Side-chain edits in a minibinder for DnaJ

The target is the molecular chaperone DnaJ from Verrucomicrobiota, possibly a single domain of it.

Target sequence: MSERISLFLDKLEGNPESLLNRFSLAQAYFEDGDYDEAIVHLTICTNKRSDWMVASLLLGKALIESGQKKEACIPLRQTIVLARDQGHEDPEQEAALLLAECT

Starting binder sequence: MVTLEEVERLMDRVIETGPFDPEAYSLLRGIRRLEAMDPDSEESARRRAELAEAVERHLRAQERARR

Folding the sequences together gives this model.
Amino acid sequence: MSERISLFLDKLEGNPESLLNRFSLAQAYFEDGDYDEAIVHLTICTNKRSDWMVASLLLGKALIESGQKKEACIPLRQTIVLARDQGHEDPEQEAALLLAECT
Amino acid sequence: MVTLEEVERLMDRVIETGPFDPEAYSLLRGIRRLEAMDPDSEESARRRAELAEAVERHLRAQERARR
Repeated sequence: MSERISLFLDKLEGNPESLLNRFSLAQAYFEDGDYDEAIVHLTICTNKRSDWMVASLLLGKALIESGQKKEACIPLRQTIVLARDQGHEDPEQEAALLLAECT
Repeated sequence: MVTLEEVERLMDRVIETGPFDPEAYSLLRGIRRLEAMDPDSEESARRRAELAEAVERHLRAQERARR
């Protein structure tokens, strides 16, 4: 797990504009329990691509895990909107359950 | 021989240029699966080649749809 963080940090240093590498780094932080770091990179991803449902969902999860439930409402609501527009029932239901915990 | 970095660079272009439709998410899942594999394995090499072709096809379809 920490090797994945180092790998993607190196990749991101070589190509700072890569949203794929930034998302992979954020996911590695999230899996390692480093939620504050994951939030930093997921915020960049979702700011650049607001239609990125998976990144928005993960951002909501990371905010909850870091104790920022109020802040999590925004990406979780966005996830629900995107999931409905794209017809993804599983992410929609997951985001709705998480949102209920935040409100 | 296609490398994971080359596949990732192609996927960055997909992310930059088009919507996150179901195929784009499927391609992303394929990349994550490759990240977990032994890069020296024959299966990894085969999957990298297959995924690169799929990503390139997706990019070309996006370009045609935008004309």

All structures and effects described here are computed rather than measured, with each effect reflecting how a predicted interface is rated.

The first design makes the edits P22K and E35Q, and the modelled interface improves. In the binder's second helix, Lys22 rests against target His88, which proline only grazed. Gln35 gives up the glutamate's salt bridge to target Arg4, stays against Phe8 and hydrogen bonds to Ser24. Nearby, binder Ile31 now meets target Leu20, and binder Arg32 pairs with target Glu31. Neither edit can be credited alone, and both enter the parent sequence, the best design so far, on which further edits are made.

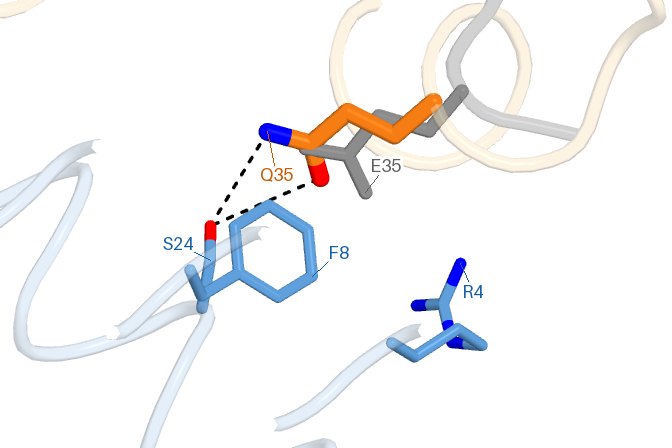
E35Q beside target Arg4, Phe8 and Ser24, with the old side chain gray, the new one orange and target residues blue. Each close-up shows one of several predicted models, with close polar atoms joined by dashes; the discussion ignores those that don't recur across predictions.

D12Y with K22L has a strongly negative predicted effect. In the parent, Asp12 of the first helix hydrogen bonds to target Ser18 and the backbone of Leu19 and Leu20, an arrangement a bulky tyrosine is unlikely to reproduce. The variant cannot be placed reliably on the target, so this explanation is an inference.

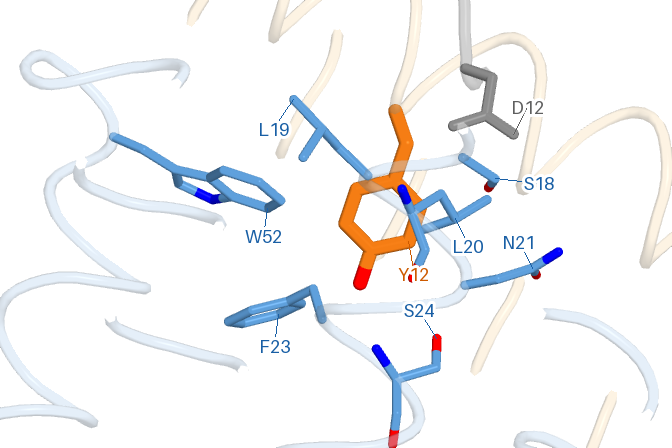
D12Y, laid onto the parent's pose, near target Ser18, Leu19 and Leu20.

Combining D12L and R32K is predicted to destabilize the complex greatly, and again the binding geometry is uncertain. Leucine is close to aspartate in size, but its side chain cannot hydrogen bond. Lysine keeps the charge that paired binder Arg32 with target Glu31, so the loss of binder Asp12 is the likelier cause.

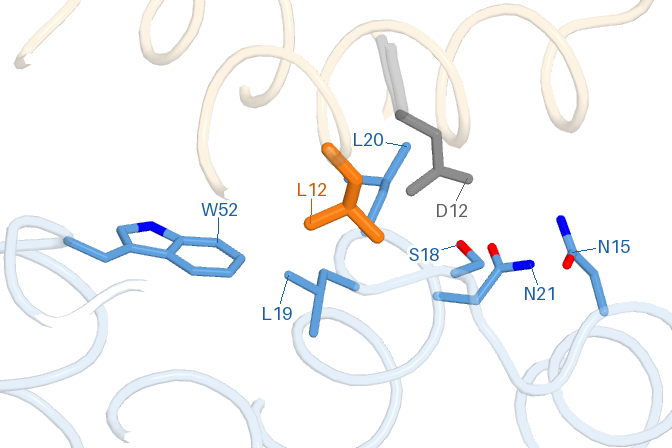
D12L, superimposed on the parent's pose, with target Ser18, Leu19, Leu20 and Asn21.

With L28F, the modelled interface improves. Leucine at this second-helix position scarcely reaches target Leu20 and Trp52, whereas phenylalanine lies against both, and against Phe23 and Val54 too. The larger ring appears to fill a hydrophobic hollow. Although binder Arg32 loses its salt bridge to target Glu31, the balance is favorable, and Phe28 joins the parent sequence.

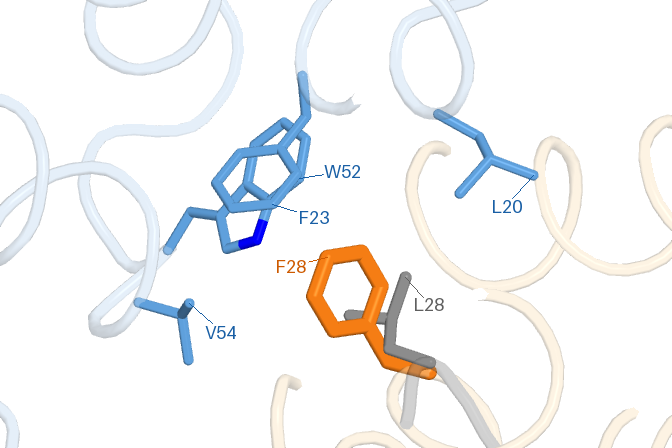
L28F among target Leu20, Phe23, Trp52 and Val54.

The predicted effect of F20P is negative. Binder Phe20, in the loop after the first helix, lies across target Arg49, Asp51 and Trp52. Proline retains the contacts with Asp51 and Trp52 but misses Arg49, suggesting that its small ring covers this surface less well.

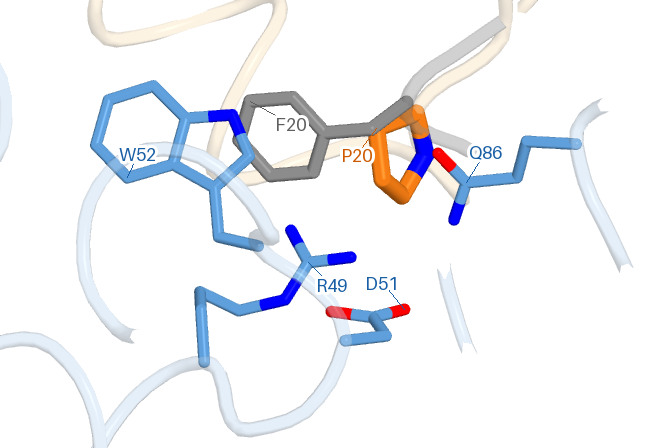
F20P with target Arg49, Asp51, Trp52 and Gln86.

Together, E16R and K22L are predicted to destabilize the complex. Binder Arg16 reaches target Leu19, where the first-helix glutamate made only glancing contact with Glu17 and Arg49. Binder Leu22 keeps target His88 but loses the lysine's contact with Gly87. That loss, or a new positive charge near target Arg49, may be responsible.

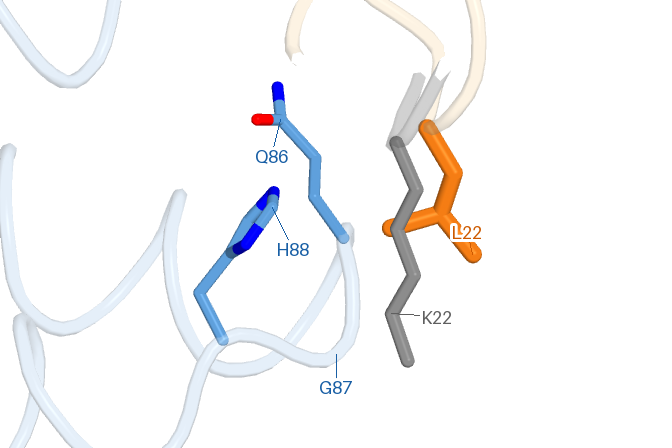
K22L beside target Gln86, Gly87 and His88.

When I15V and P19R are introduced, the modelled interface deteriorates sharply. Ile15, in the binder's first helix, nestles against target Leu19, Leu20 and Trp52, and the shorter valine no longer reaches Leu20. In the binder's loop, Arg19 merely brushes target Arg49, as proline did. Poorer hydrophobic packing and a less rigid loop could both contribute.

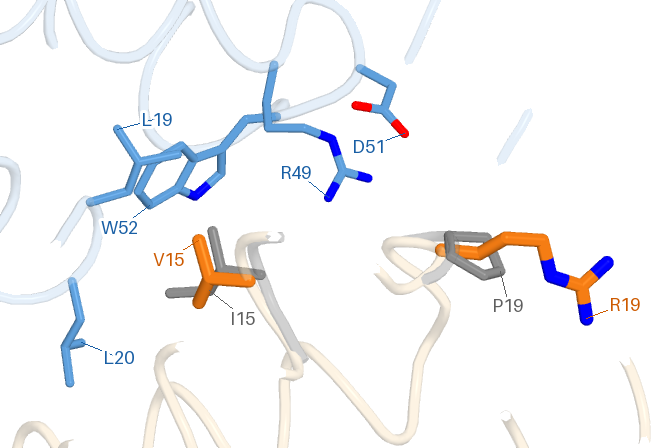
I15V and P19R with target Leu19, Leu20, Arg49 and Trp52.

Pairing F20P with K22E gives a negative predicted effect. Binder Pro20 again loses target Arg49, while binder Glu22 gains a hydrogen bond to target His88 and parts from Gly87. Since F20P is unfavorable by itself, this design says little about the glutamate, except that its new bond does not make up the deficit.

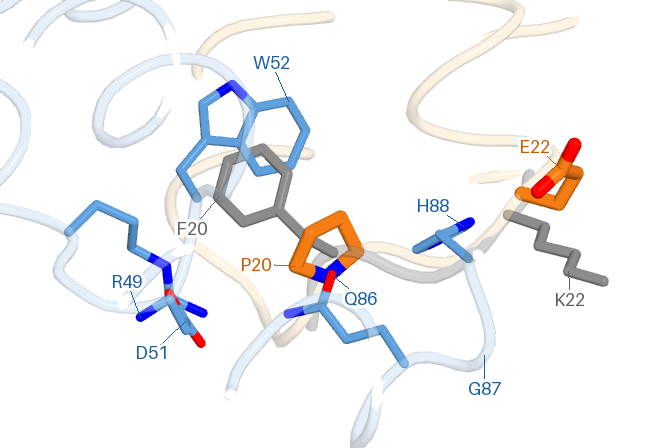
F20P and K22E with target Arg49, Asp51, Trp52, Gly87 and His88.

The single edit E8W is predicted to destabilize the complex severely. Glu8, in the binder's first helix, forms a salt bridge with target Lys11 and touches Leu20. Tryptophan keeps Leu20, adds target Phe8 and hydrogen bonds to Asn21, but gives up Lys11. The charge pair seems to be worth more than the added surface, though contacts lost by binder Arg32 and Gln35 may also matter.

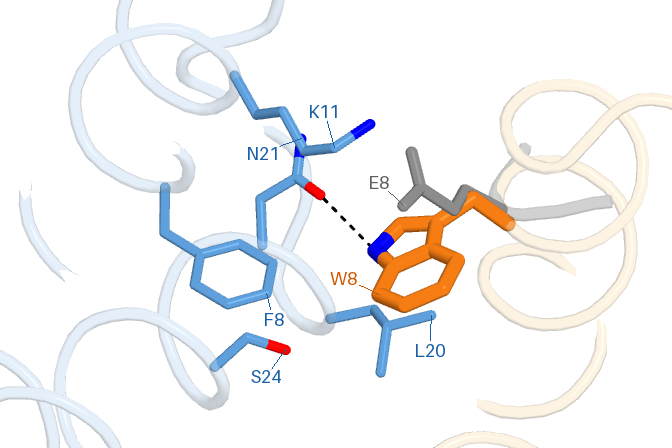
E8W among target Phe8, Lys11, Leu20 and Asn21.

With F20T and K22D, the modelled interface deteriorates greatly, leaving no dependable placement of the binder. Both side chains become shorter, which could withdraw packing from around target Trp52 and His88 at once, but there are no reliable new contacts to confirm this.

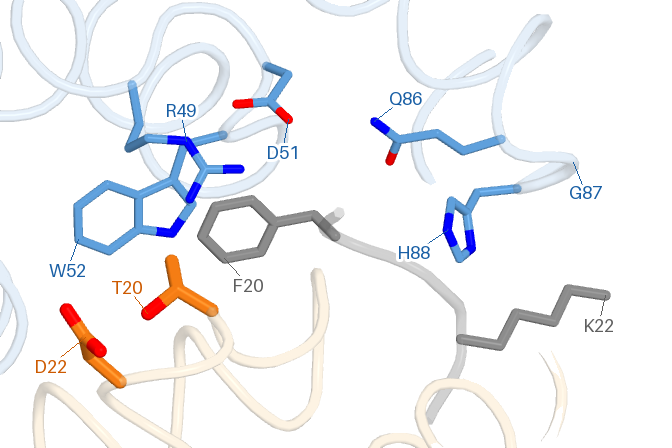
F20T and K22D, overlaid on the parent's pose, near target Arg49, Asp51, Trp52 and His88.

For L4S with I15Y, the predicted effect is strongly negative. Binder Leu4 only skims target Lys11, and serine makes no lasting contact. Binder Tyr15 keeps the isoleucine's partners, so the contacts at the edited sites hardly explain the result. Elsewhere, binder Glu8 loses its packing against target Lys11 and binder Arg32 its hydrogen bond to target Ser24, perhaps because the large ring shifts the fit.

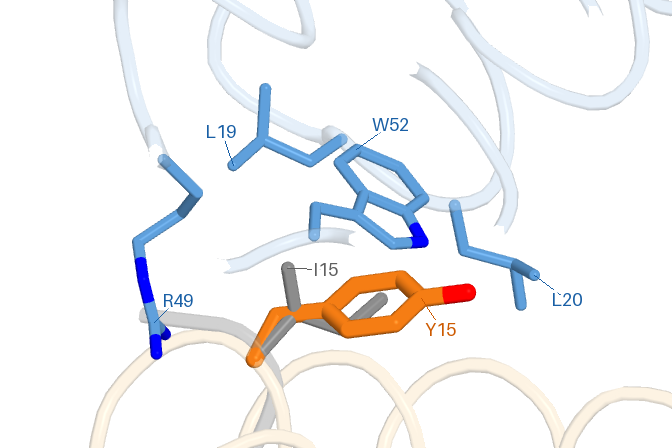
I15Y with target Leu19, Leu20, Arg49 and Trp52.

A design carrying F28Y and R32M is predicted to destabilize the complex substantially. Binder Tyr28 holds on to target Leu20 and Phe23 but loses Trp52 and Val54, plausibly because its hydroxyl is ill suited to the nonpolar hollow. Binder Met32 only grazes target Gln27, whereas arginine lay along Phe23, Ser24 and Gln27 and hydrogen bonded to Ser24. Binder Asp12 and Ile15 also lose contacts with target Leu19.

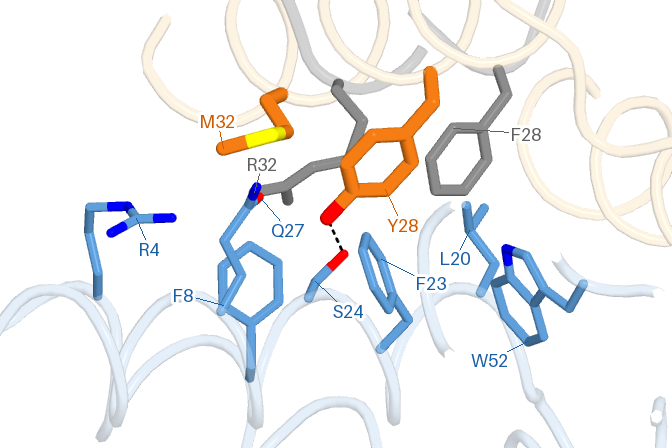
F28Y and R32M with target Leu20, Phe23, Ser24, Gln27 and Trp52.

Under F28L and R32L, the modelled interface deteriorates. Binder Leu28 contacts only target Trp52, and binder Leu32 only target Phe23, without the hydrogen bond to Ser24. This agrees with the earlier gain from phenylalanine, although the two edits cannot be separated here.

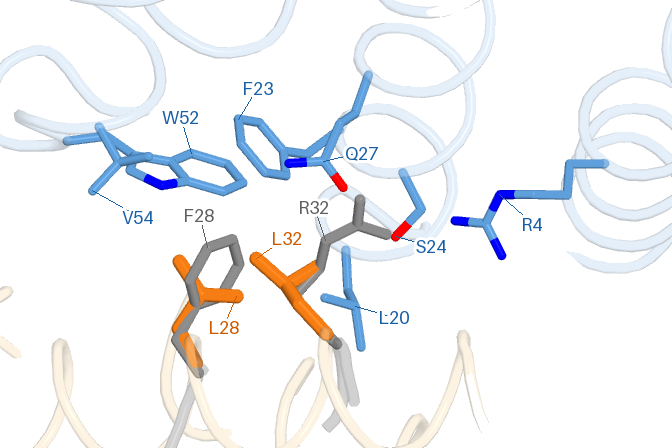
F28L and R32L with target Leu20, Phe23, Ser24, Trp52 and Val54.

I15Q and A36L together have a large negative predicted effect. Binder Gln15 retains target Trp52 and the backbone hydrogen bond to Arg49, but leaves Leu19 and Leu20, probably because a polar amide is a poor partner for leucines. In the binder's second helix, Leu36 leans on target Arg4, which alanine hardly reached, while binder Gln35 loses its backbone hydrogen bond to that arginine.

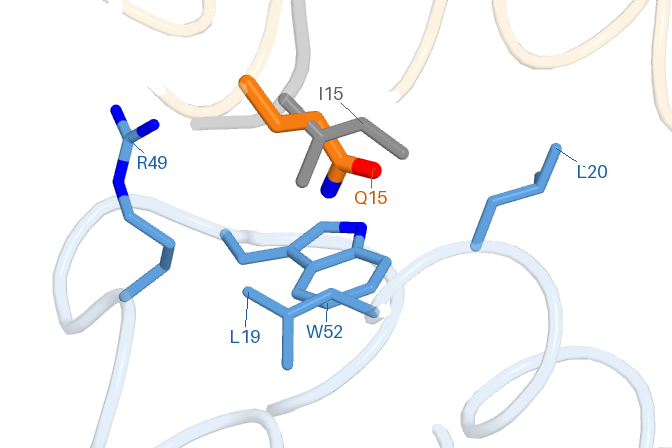
I15Q beside target Leu19, Leu20, Arg49 and Trp52.

On its own, E8K is predicted to destabilize the complex greatly, and no trustworthy pose emerges. The edit puts a positive charge where binder Glu8 paired with target Lys11, presumably turning attraction into repulsion. Taken with E8W, it points to the value of an acidic side chain here.

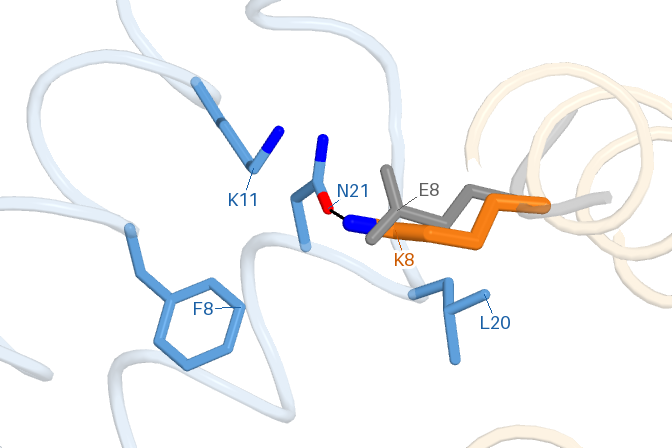
E8K near target Phe8, Lys11, Leu20 and Asn21.

A36E with Q62V is predicted to stabilize the complex. Binder Glu36 forms a salt bridge with target Arg4, despite lying near the similarly charged target Glu31. Position 62, in the binder's third helix, has no persistent contact with the target before or after. The salt bridge is the likelier source of the gain, but an indirect effect of valine cannot be excluded. Both edits pass into the parent sequence.

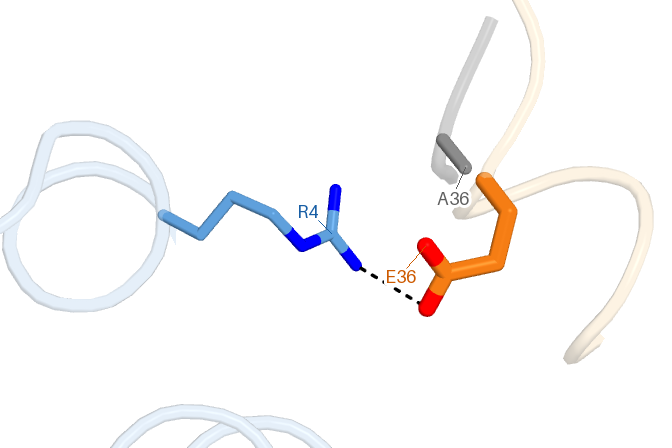
A36E with target Arg4.

With F20P and R60E, the modelled interface deteriorates sharply. In this parent, binder Phe20 makes backbone hydrogen bonds to target Asp51 and Gln86. Proline, which has no amide hydrogen and restricts the backbone, touches those residues but loses the bonds. Binder position 60 makes no stable target contact with either side chain, yet the salt bridge from binder Glu36 to target Arg4 disappears. New contacts by binder Tyr25 do not compensate, and the parent stands.

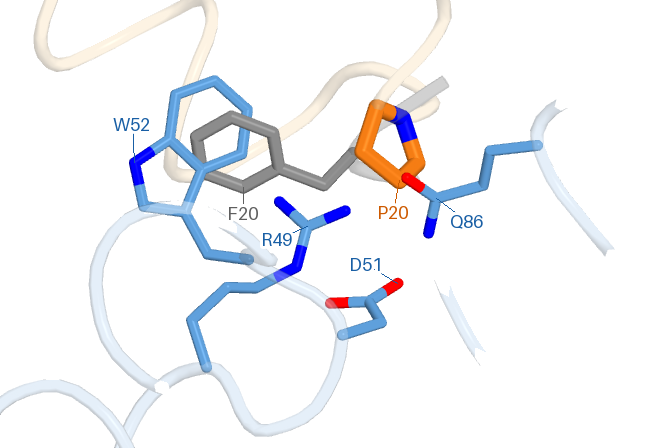
F20P among target Arg49, Asp51, Trp52 and Gln86.

The best design overall carries P22K, L28F, E35Q, A36E and Q62V. Its interface is predicted with confidence and is greatly improved over the starting model.

Final binder sequence: MVTLEEVERLMDRVIETGPFDKEAYSLFRGIRRLQEMDPDSEESARRRAELAEAVERHLRAVERARR

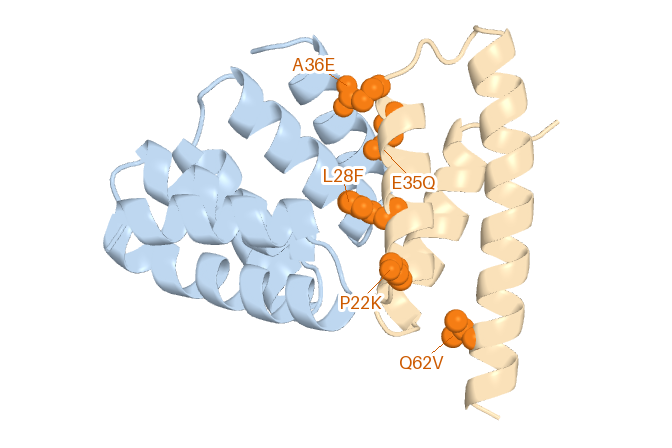
The whole final complex, with the target pale blue, the binder pale orange and side chains that differ from the start as orange spheres.

The predictions favor a closely fitted hydrophobic center. Binder Ile15 and Phe28 cover the patch formed by target Leu19, Leu20, Phe23, Trp52 and Val54, supported by binder Met11, Tyr25 and Ile31. Phenylalanine is also preferred at binder position 20, where the loop meets target Asp51 and Trp52.

Around this center, they favor matched polar groups: binder Glu8 opposite target Lys11, binder Asp12 at target Ser18 and the adjoining backbone, and probably binder Glu36 opposite target Arg4. Binder Lys22 against target His88, and binder Arg32 and Gln35 at target Ser24, also belong to the favored design, though the evidence for them, as for binder positions 12, 15 and 36, comes from paired edits.

The binder changes to avoid, by these predictions, are removing the acid at position 8 or 12, placing proline at 20, and departing from the size or nonpolar character of Ile15 and Phe28. An added contact is a poor guide when it comes at the cost of a well-matched one.